The target is the CRAL-TRIO domain of human motile sperm domain-containing protein 2. Its site is a mostly helical surface where hydrophobic side chains lie among a few charged ones and a short loop.

Target sequence: ESSIPRWLLEIGVIYLHGYDKEGNKLFWIRVKYHVKDQKTILDKKKLIAFWLERYAKRENGKPVTVMFDLSETGINSIDMDFVRFIINCFKVYYPKYLSKIVIFDMPWLMNAAFKIVKTWLGPEAVSLLKFTSKNEVQDYVSVEYLPPHMGGTDPFKY

Starting design, a 65-residue minibinder: MSRRRFIRMSRFFRRLLRRGQVTRRSLERLHDYIVDGEWNPDEAEELYDIFSDFVDQYREARRRQ

Folding the sequences together gives this model.
């Protein structure tokens, strides 16, 4: 709804755009724009709900593919609470809407983070995780819907 | 992983946290320990707390420099 701060909507940490090769809408989470801040966590929940409700009204509730973009993240960008938050949002509040989670450009240190996360997820949810590099992400998403830093040609700018 | 070894390593890493001795090397050591092991849910929760605190302290130390 309109209670989402405009700056959060404009920064583009979370948005919907494009489709994967199976026709599922892409739900983008761009981690480099994430700021660790307890005060904004509720606003980020509202942002996720905002985008998913808009999608559900337009696409008859077809599932989404989460694009978890970790490019340009380093040690300073790791936020385990944010990782856990995103996973819980889809598992608890939107379980029917998740097709797969494509994780792009995972930095070295996030290996430990995701080792821990896999224990929380259980085997069904773990099977949805797809860890990809620039060459591998094209197995899931056509280059026309990938930005240039992922090897794509999509002119879209959020 | 044996329970005794897990307790020993967890105490070691928590000692580094208490002493403010989180460095790139100690973070790498914790990382490798987590990645190389197999963990049950209770152990994973403990490692989550330790790893999160390590990253936070490392981040804080970098900001001061």
């Amino acid at each position: 709804e309109s209670s989402i701060p405009r700056w959060l909507l404009e920064i583009g940490v979370i948005y919907l755009h494009g489709y994967d090769k199976e026709g599922n809408k892409l739900f983008w989470i761009r981690v480099k724009y994430h700021v660790k801040d307890q005060k904004t966590i509720l606003d980020k929940k509202k942002l996720i709900a905002f985008w998913l409700e808009r999608y559900a009204k337009r696409e008859n509730g077809k599932p989404v593919t989460v694009m978890f973009d970790l490019s340009e993240t380093g040690i300073n960008s790791i936020d385990m609470d944010f990782v856990r938050f995103i996973i819980n949002c889809f598992k608890v509040y939107y379980p029917k809407y998740l097709s797969k989670i494509v994780i792009f450009d995972m930095p070295w240190l996030m290996n430990a983070a995701f080792k821990i996360v896999k224990t929380w997820l259980g085997p069904e949810a773990v099977s949805l995780l797809k860890f990809t590099s620039k060459n591998e992400v094209q197995d899931y998403v056509s280059v026309e819907y990938l930005p240039p830093h992922m090897g794509g040609t999509d002119p879209f700018k959020y | 992983m044996s329970r005794r070894r897990f307790i020993r390593m967890s105490r070691f890493f928590r000692r580094l946290l208490r002493r403010g001795q989180v460095t790139r090397r100690s973070l790498e050591r914790l990382h490798d320990y987590i990645v190389d092991g197999e963990w049950n849910p209770d152990e994973a929760e403990e490692l989550y707390d330790i790893f999160s605190d390590f990253v936070d302290q490392y981040r804080e130390a970098r900001r001061r420099q």

The binder's helix 2 lies against target W108, L109 and A112, and the following loop passes target K115. Helix 3 runs from target T119 and W120 across M80 to I75. Every structure and binding change here is computed from modelled interfaces, not measured. Each step edits the working design, the best one found so far.

## Step 1: position 39

Should W39->N be considered a gain-of-binding variant?

Result: No, the predicted effect is neutral. In the binder's loop, tryptophan rests against target K115, whereas asparagine only grazes target T119. Binder E38 loses its salt bridge to K115, while binder I34 gains a backbone hydrogen bond to it. The large ring appears dispensable, but with nothing gained, W39 stays.

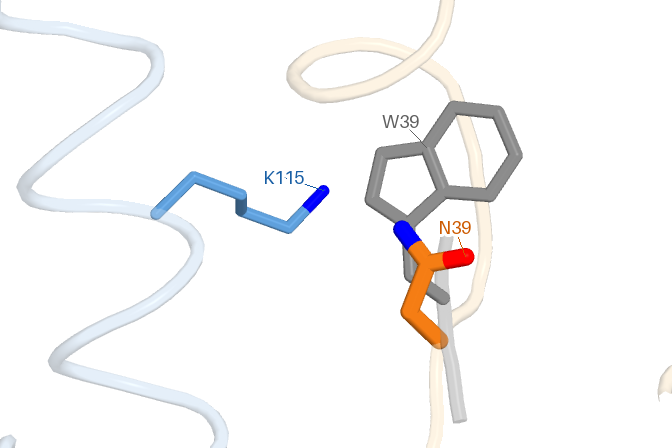
W39->N beside target K115, with the old side chain gray, the new one orange and the target's residues blue. Here and below, any dashes link polar atoms that lie close in one sampled model; some don't hold up in repeat predictions, and the text doesn't count them.

## Step 2: positions 41 and 52

Does P41->L + S52->Q reduce the binder's affinity for the target?

Result: No, predicted affinity stays about as it is. On helix 3, leucine meets target T119 as proline did. Serine had no steady contact, while glutamine lies against target M80 and hydrogen-bonds to its backbone. Binder R59 loses its bonds to the backbone of target N76 and I78, which may offset that gain. Neither edit is kept.

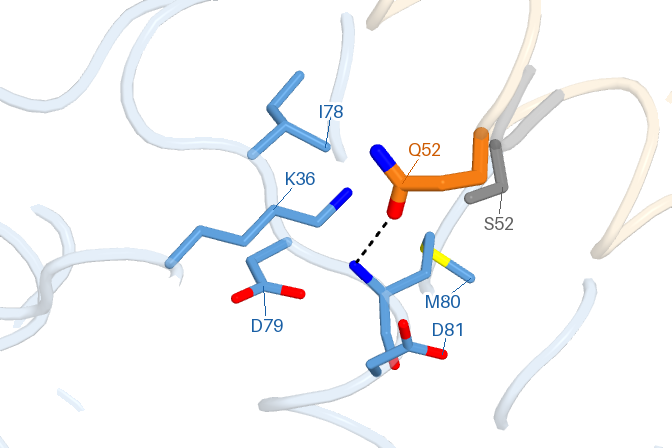
S52->Q with target K36 and I78 through D81.

## Step 3: positions 27 and 31

If L27->Y + H31->W were adopted, would it be worth keeping for binding purposes?

Result: No, predicted binding declines sharply. Both original helix 2 residues touch target L109, and H31 also hydrogen-bonds to the backbone of target W108. The edited binder cannot be placed reliably. Two larger rings may crowd this patch, though neither can be blamed individually. The pair is dropped.

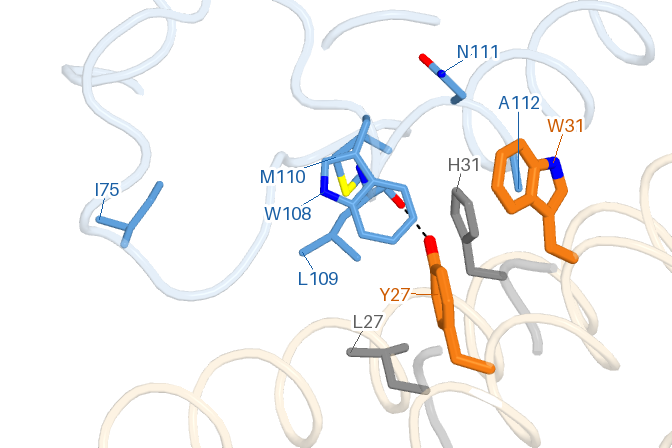
L27->Y + H31->W with target I75 and W108 through A112.

## Step 4: position 31

How does the H31->D variant stack up against the working design on binding?

Result: Roughly level, by prediction. Aspartate still touches target W108 and A112, gives up L109 and N111, and bonds to the backbone of A112 instead of W108. One hydrogen bond may be standing in for the other. H31 remains.

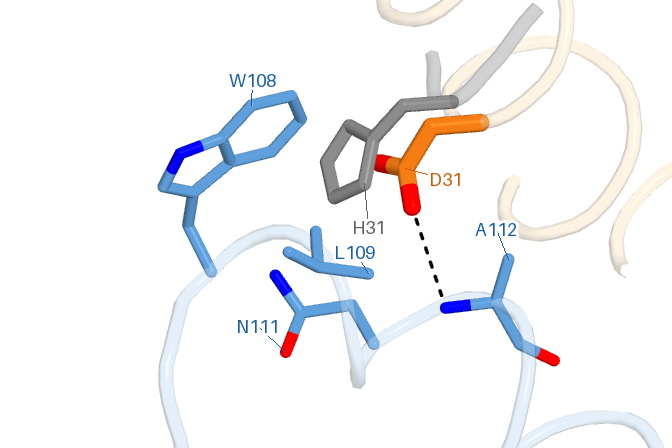
H31->D with target W108, L109, N111 and A112.

## Step 5: position 59

Does R59->E count as a gain-of-binding variant?

Result: No, it is predicted to lose binding. This helix 3 arginine sits near the positive target K36, so reversing its charge might seem helpful. Yet glutamate merely touches target N76, without arginine's hydrogen bonds to the N76 and I78 backbone. Those bonds also vanish in step 2 at no net cost, so the trouble may be a negative charge facing backbone carbonyl oxygens. The edit is set aside.

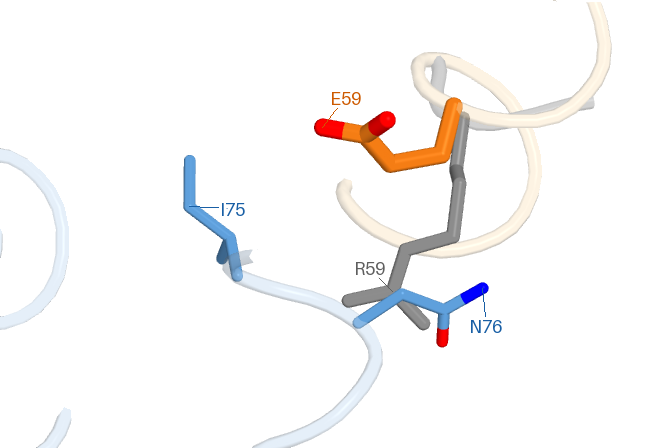
R59->E near target I75 and N76, with the old binder laid onto the new pose.

## Step 6: position 48

Does Y48->A reduce the binder's affinity for the target?

Result: No, it raises predicted affinity. In the middle of helix 3, tyrosine leans on target M80 and W120 and hydrogen-bonds to D81. Alanine sits against target I116 and W120, while binder F51 now reaches target I78, and binder S52 reaches target K36 and M80. Removing bulk probably lets the helix settle more snugly. A48 enters the working design.

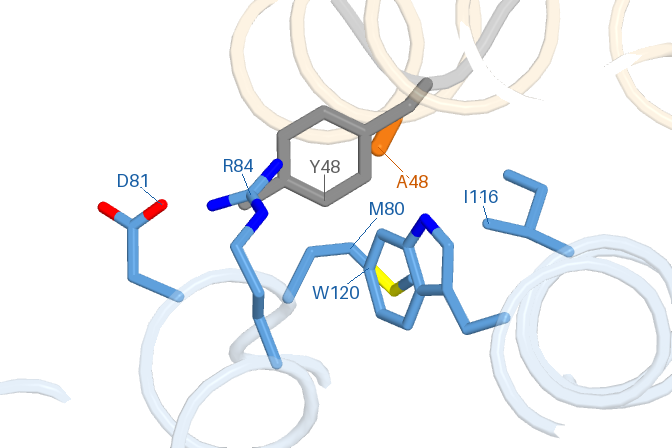
Y48->A with target M80, D81, R84, I116 and W120.

## Step 7: position 52

If S52->Q were adopted now, would it be worth keeping?

Result: Yes, predicted binding improves slightly. Serine hydrogen-bonds to target K36 and touches M80. Glutamine touches both, and its longer reach brings an amide to the backbone of target I78 and M80. An amide can both donate and accept hydrogen bonds, which likely suits this exposed backbone. Q52 is carried forward.

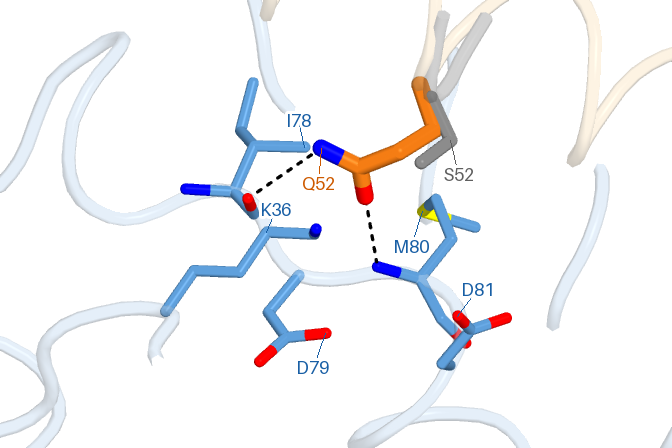
S52->Q with target K36, I78, D79, M80 and D81.

## Step 8: positions 41 and 59

How does P41->L + R59->L compare with the working design on binding?

Result: Slightly ahead of it in the prediction. Proline by now only skims target T119, whereas L41 rests on both T119 and W120. At the other end of helix 3, L59 trades arginine's bond to the backbone of target I75 for nonpolar contact with that residue, and still touches target N76. Extra hydrophobic contact at either end could explain the gain. Both edits are kept.

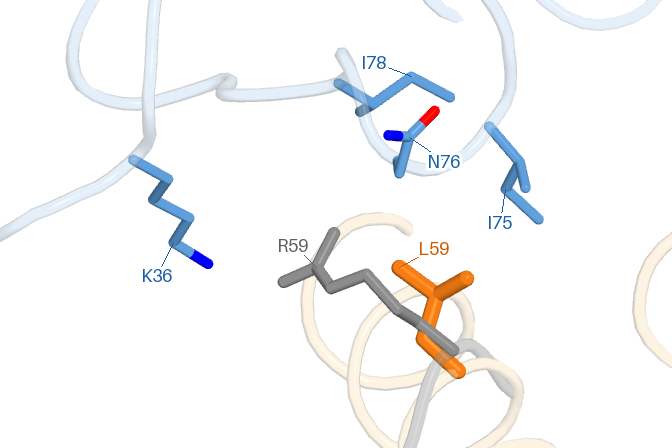
R59->L with target K36, I75, N76 and I78.

## Step 9: positions 45 and 52

Should E45->D + Q52->S be considered a gain-of-binding variant?

Result: No, modelled binding weakens. On helix 3, the shorter D45 preserves the salt bridge to target R84 and the hydrogen bond to W120, but no longer nestles against either. S52 exchanges glutamine's bonds to the target backbone for one to target K36. Either shortening could be responsible, and neither is retained.

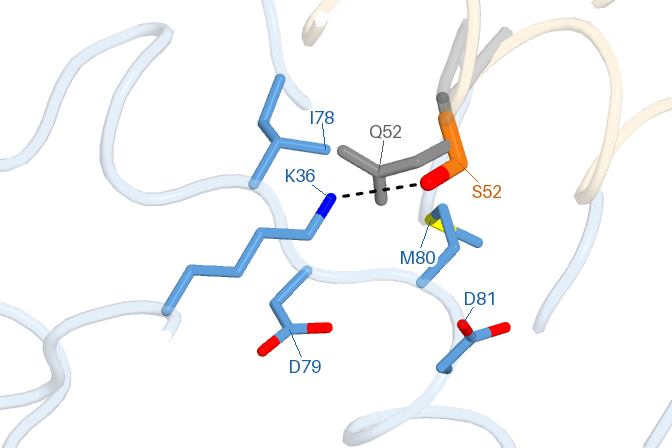
Q52->S with target K36 and I78 through D81.

## Step 10: position 39

Does W39->F lower the binder's affinity?

Result: No, computed affinity is essentially unchanged. Tryptophan now only brushes target K115 and T119, and phenylalanine only brushes T119. Binder E38 loses its salt bridge while small contacts appear on helix 2. This loop position seems too peripheral for ring size to matter, and W39 stays.

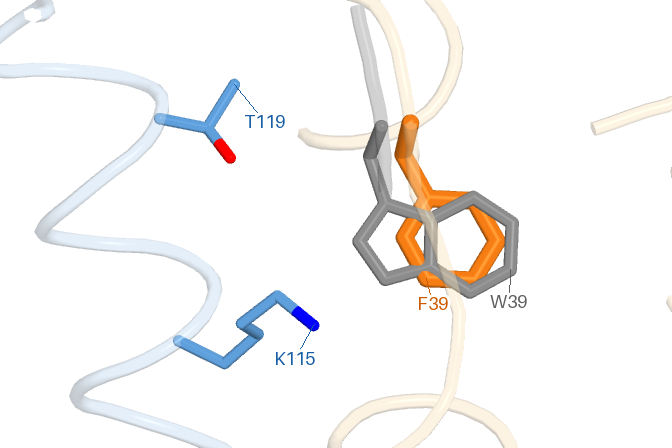
W39->F with target K115 and T119.

## Step 11: position 34

Would I34->D be worth keeping for binding purposes?

Result: No, predicted binding falls steeply. This helix 2 isoleucine fits against target A112, K115 and I116. With aspartate, no trustworthy arrangement of the complex emerges. Burying a charge strips away its water, and that probably costs more than the nearby lysine could repay. I34 is retained.

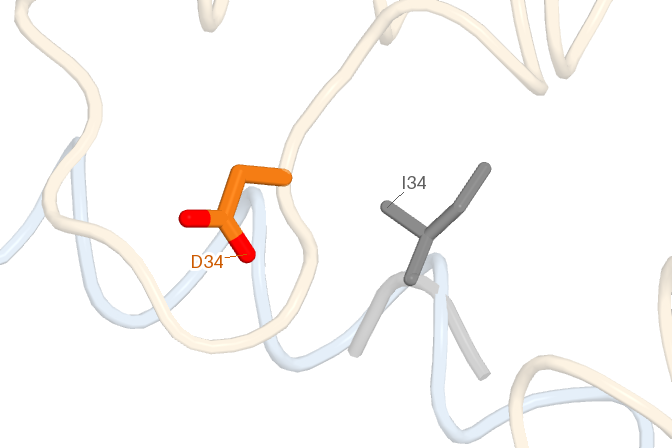
I34->D, with the old binder laid onto the new pose.

## Step 12: position 52

How does Q52->S alone stack up against the working design?

Result: Behind it in predicted binding. Serine again bonds to target K36 and touches M80, but the bonds to the I78 and M80 backbone disappear. Binder A48, F51 and V55 also shed nonpolar contacts. This edit could account for the decline in step 9, leaving the effect of E45->D unresolved. Q52 stays.

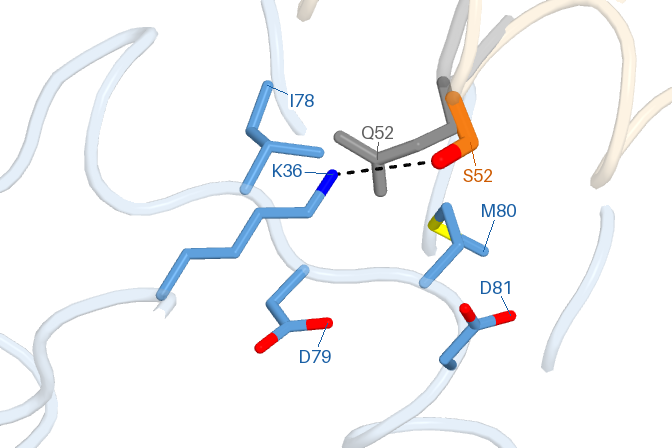
Q52->S with target K36, I78, D79, M80 and D81.

## Step 13: position 39

Is W39->N a gain-of-binding variant in the present working design?

Result: No, it is predicted to be neutral. Tryptophan's faint contacts with target K115 and T119 give way to a faint one with T119 alone. The agreement with step 1 suggests that this side chain contributes little in either setting. The working design is unchanged.

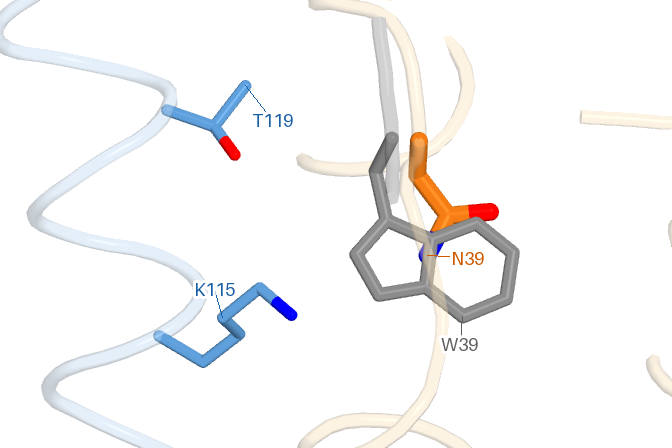
W39->N with target K115 and T119.

## Step 14: position 52

Does Q52->Y reduce the binder's affinity for the target?

Result: Yes, it greatly reduces predicted affinity. Tyrosine bonds to target K36 and lies against K36 and D79, abandoning the I78 and M80 backbone. Farther away, binder E45 loses its polar links to target R84 and W120, and binder E38 its bridge to target K115. The rigid ring may unseat the helix. The edit is discarded.

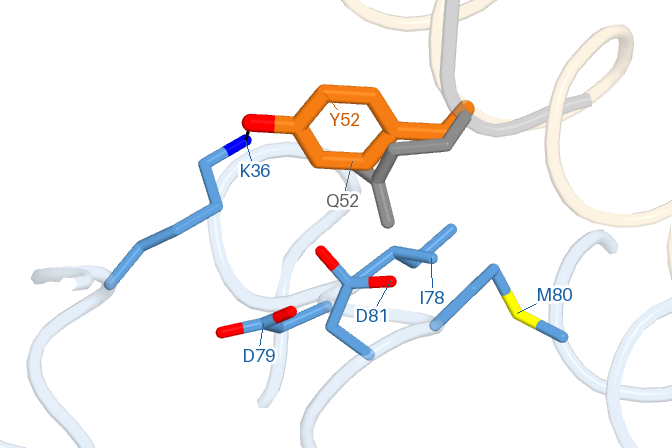
Q52->Y with target K36 and I78 through D81.

## Step 15: position 31

If H31->L were adopted, would it be worth keeping?

Result: Not especially; predicted binding barely changes. Leucine covers target W108, L109 and A112 as histidine does, but cannot bond to the W108 backbone. Together with step 4, this suggests that modest side chains of quite different chemistry can serve here. H31 remains.

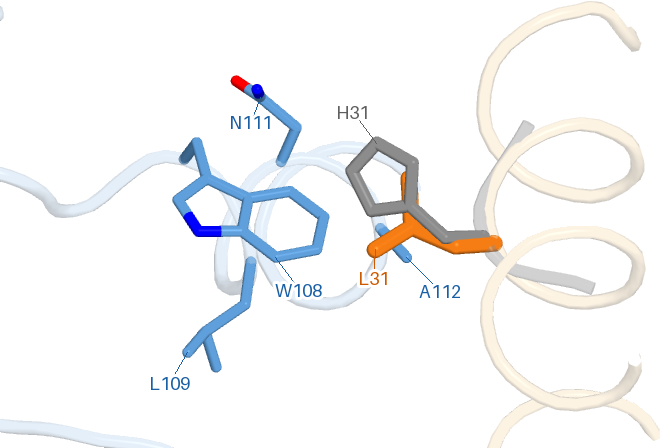
H31->L with target W108, L109, N111 and A112.

## Step 16: positions 48 and 55

Where does A48->W + V55->W stand against the working design on binding?

Result: Far behind it, by prediction. Both helix 3 tryptophans touch more of the target than the residues they replace: W48 adds R84, A113 and V117, and W55 adds M80, L109 and M110, plus bonds to the backbone. However, binder E38 and D49 lose their salt bridges, and binder D56 approaches the like charge of target D81. The added bulk may force a poorer overall fit, though each edit's share is unknown. Both are dropped.

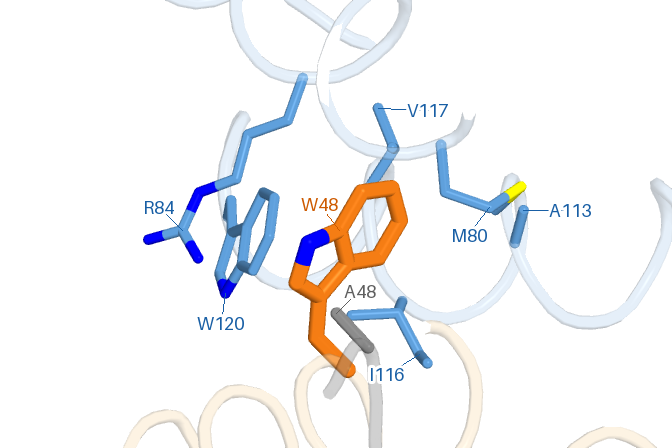
A48->W with target M80, R84, A113, I116, V117 and W120.

## Step 17: position 52

Should Q52->N be considered a gain-of-binding variant?

Result: No, modelled binding is about the same. The shorter amide keeps the bond to the backbone of target M80, loses that to I78, and adds bonds to target K36 and D81. Unlike serine and tyrosine, it preserves a hold on the M80 backbone, which may be why it is tolerated. Q52 stays.

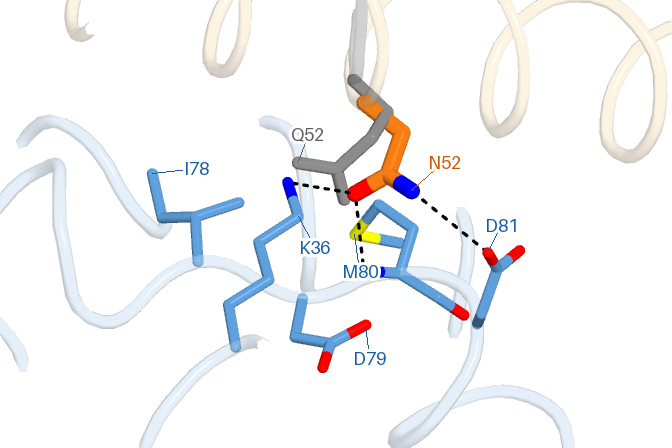
Q52->N with target K36, I78, D79, M80 and D81.

## The final design

The best design carries P41->L + Y48->A + S52->Q + R59->L. It is predicted to bind far better than the starting design, with a confidently modelled interface.

Final sequence: MSRRRFIRMSRFFRRLLRRGQVTRRSLERLHDYIVDGEWNLDEAEELADIFQDFVDQYLEARRRQ

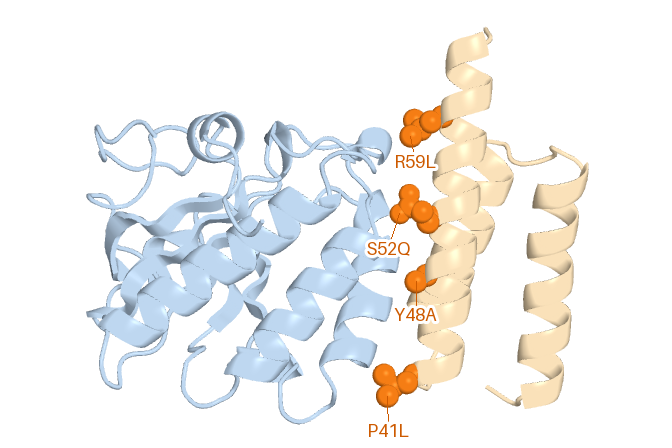
The whole final complex, with the target pale blue, the binder pale orange and the side chains that differ from the start as orange spheres.

## What this target wants

The predictions favor a hydrophobic face built from two helices. On helix 2, binder position 34 calls for a nonpolar side chain against target A112 and I116. On helix 3, they favor a small residue at 48, facing target M80, I116 and W120, and an amide at 52 that bonds to the backbone of target M80. Leucines at binder 41 and 59 help slightly as a pair.

Binder F51 and V55 complete the nonpolar face. Around it, salt bridges join binder E38 to target K115, binder E45 and D49 to target R84, and binder D56 to target K36, although none of these positions is tested alone. Binder position 39 tolerates asparagine or phenylalanine, and 31 tolerates aspartate or leucine.

The predictions disfavor a negative charge at binder 34 or 59, serine or tyrosine at 52, and paired bulky aromatics at 27 and 31 or at 48 and 55. Overall, they favor side chains sized to let the helices sit snugly, even where larger ones would touch more of the target.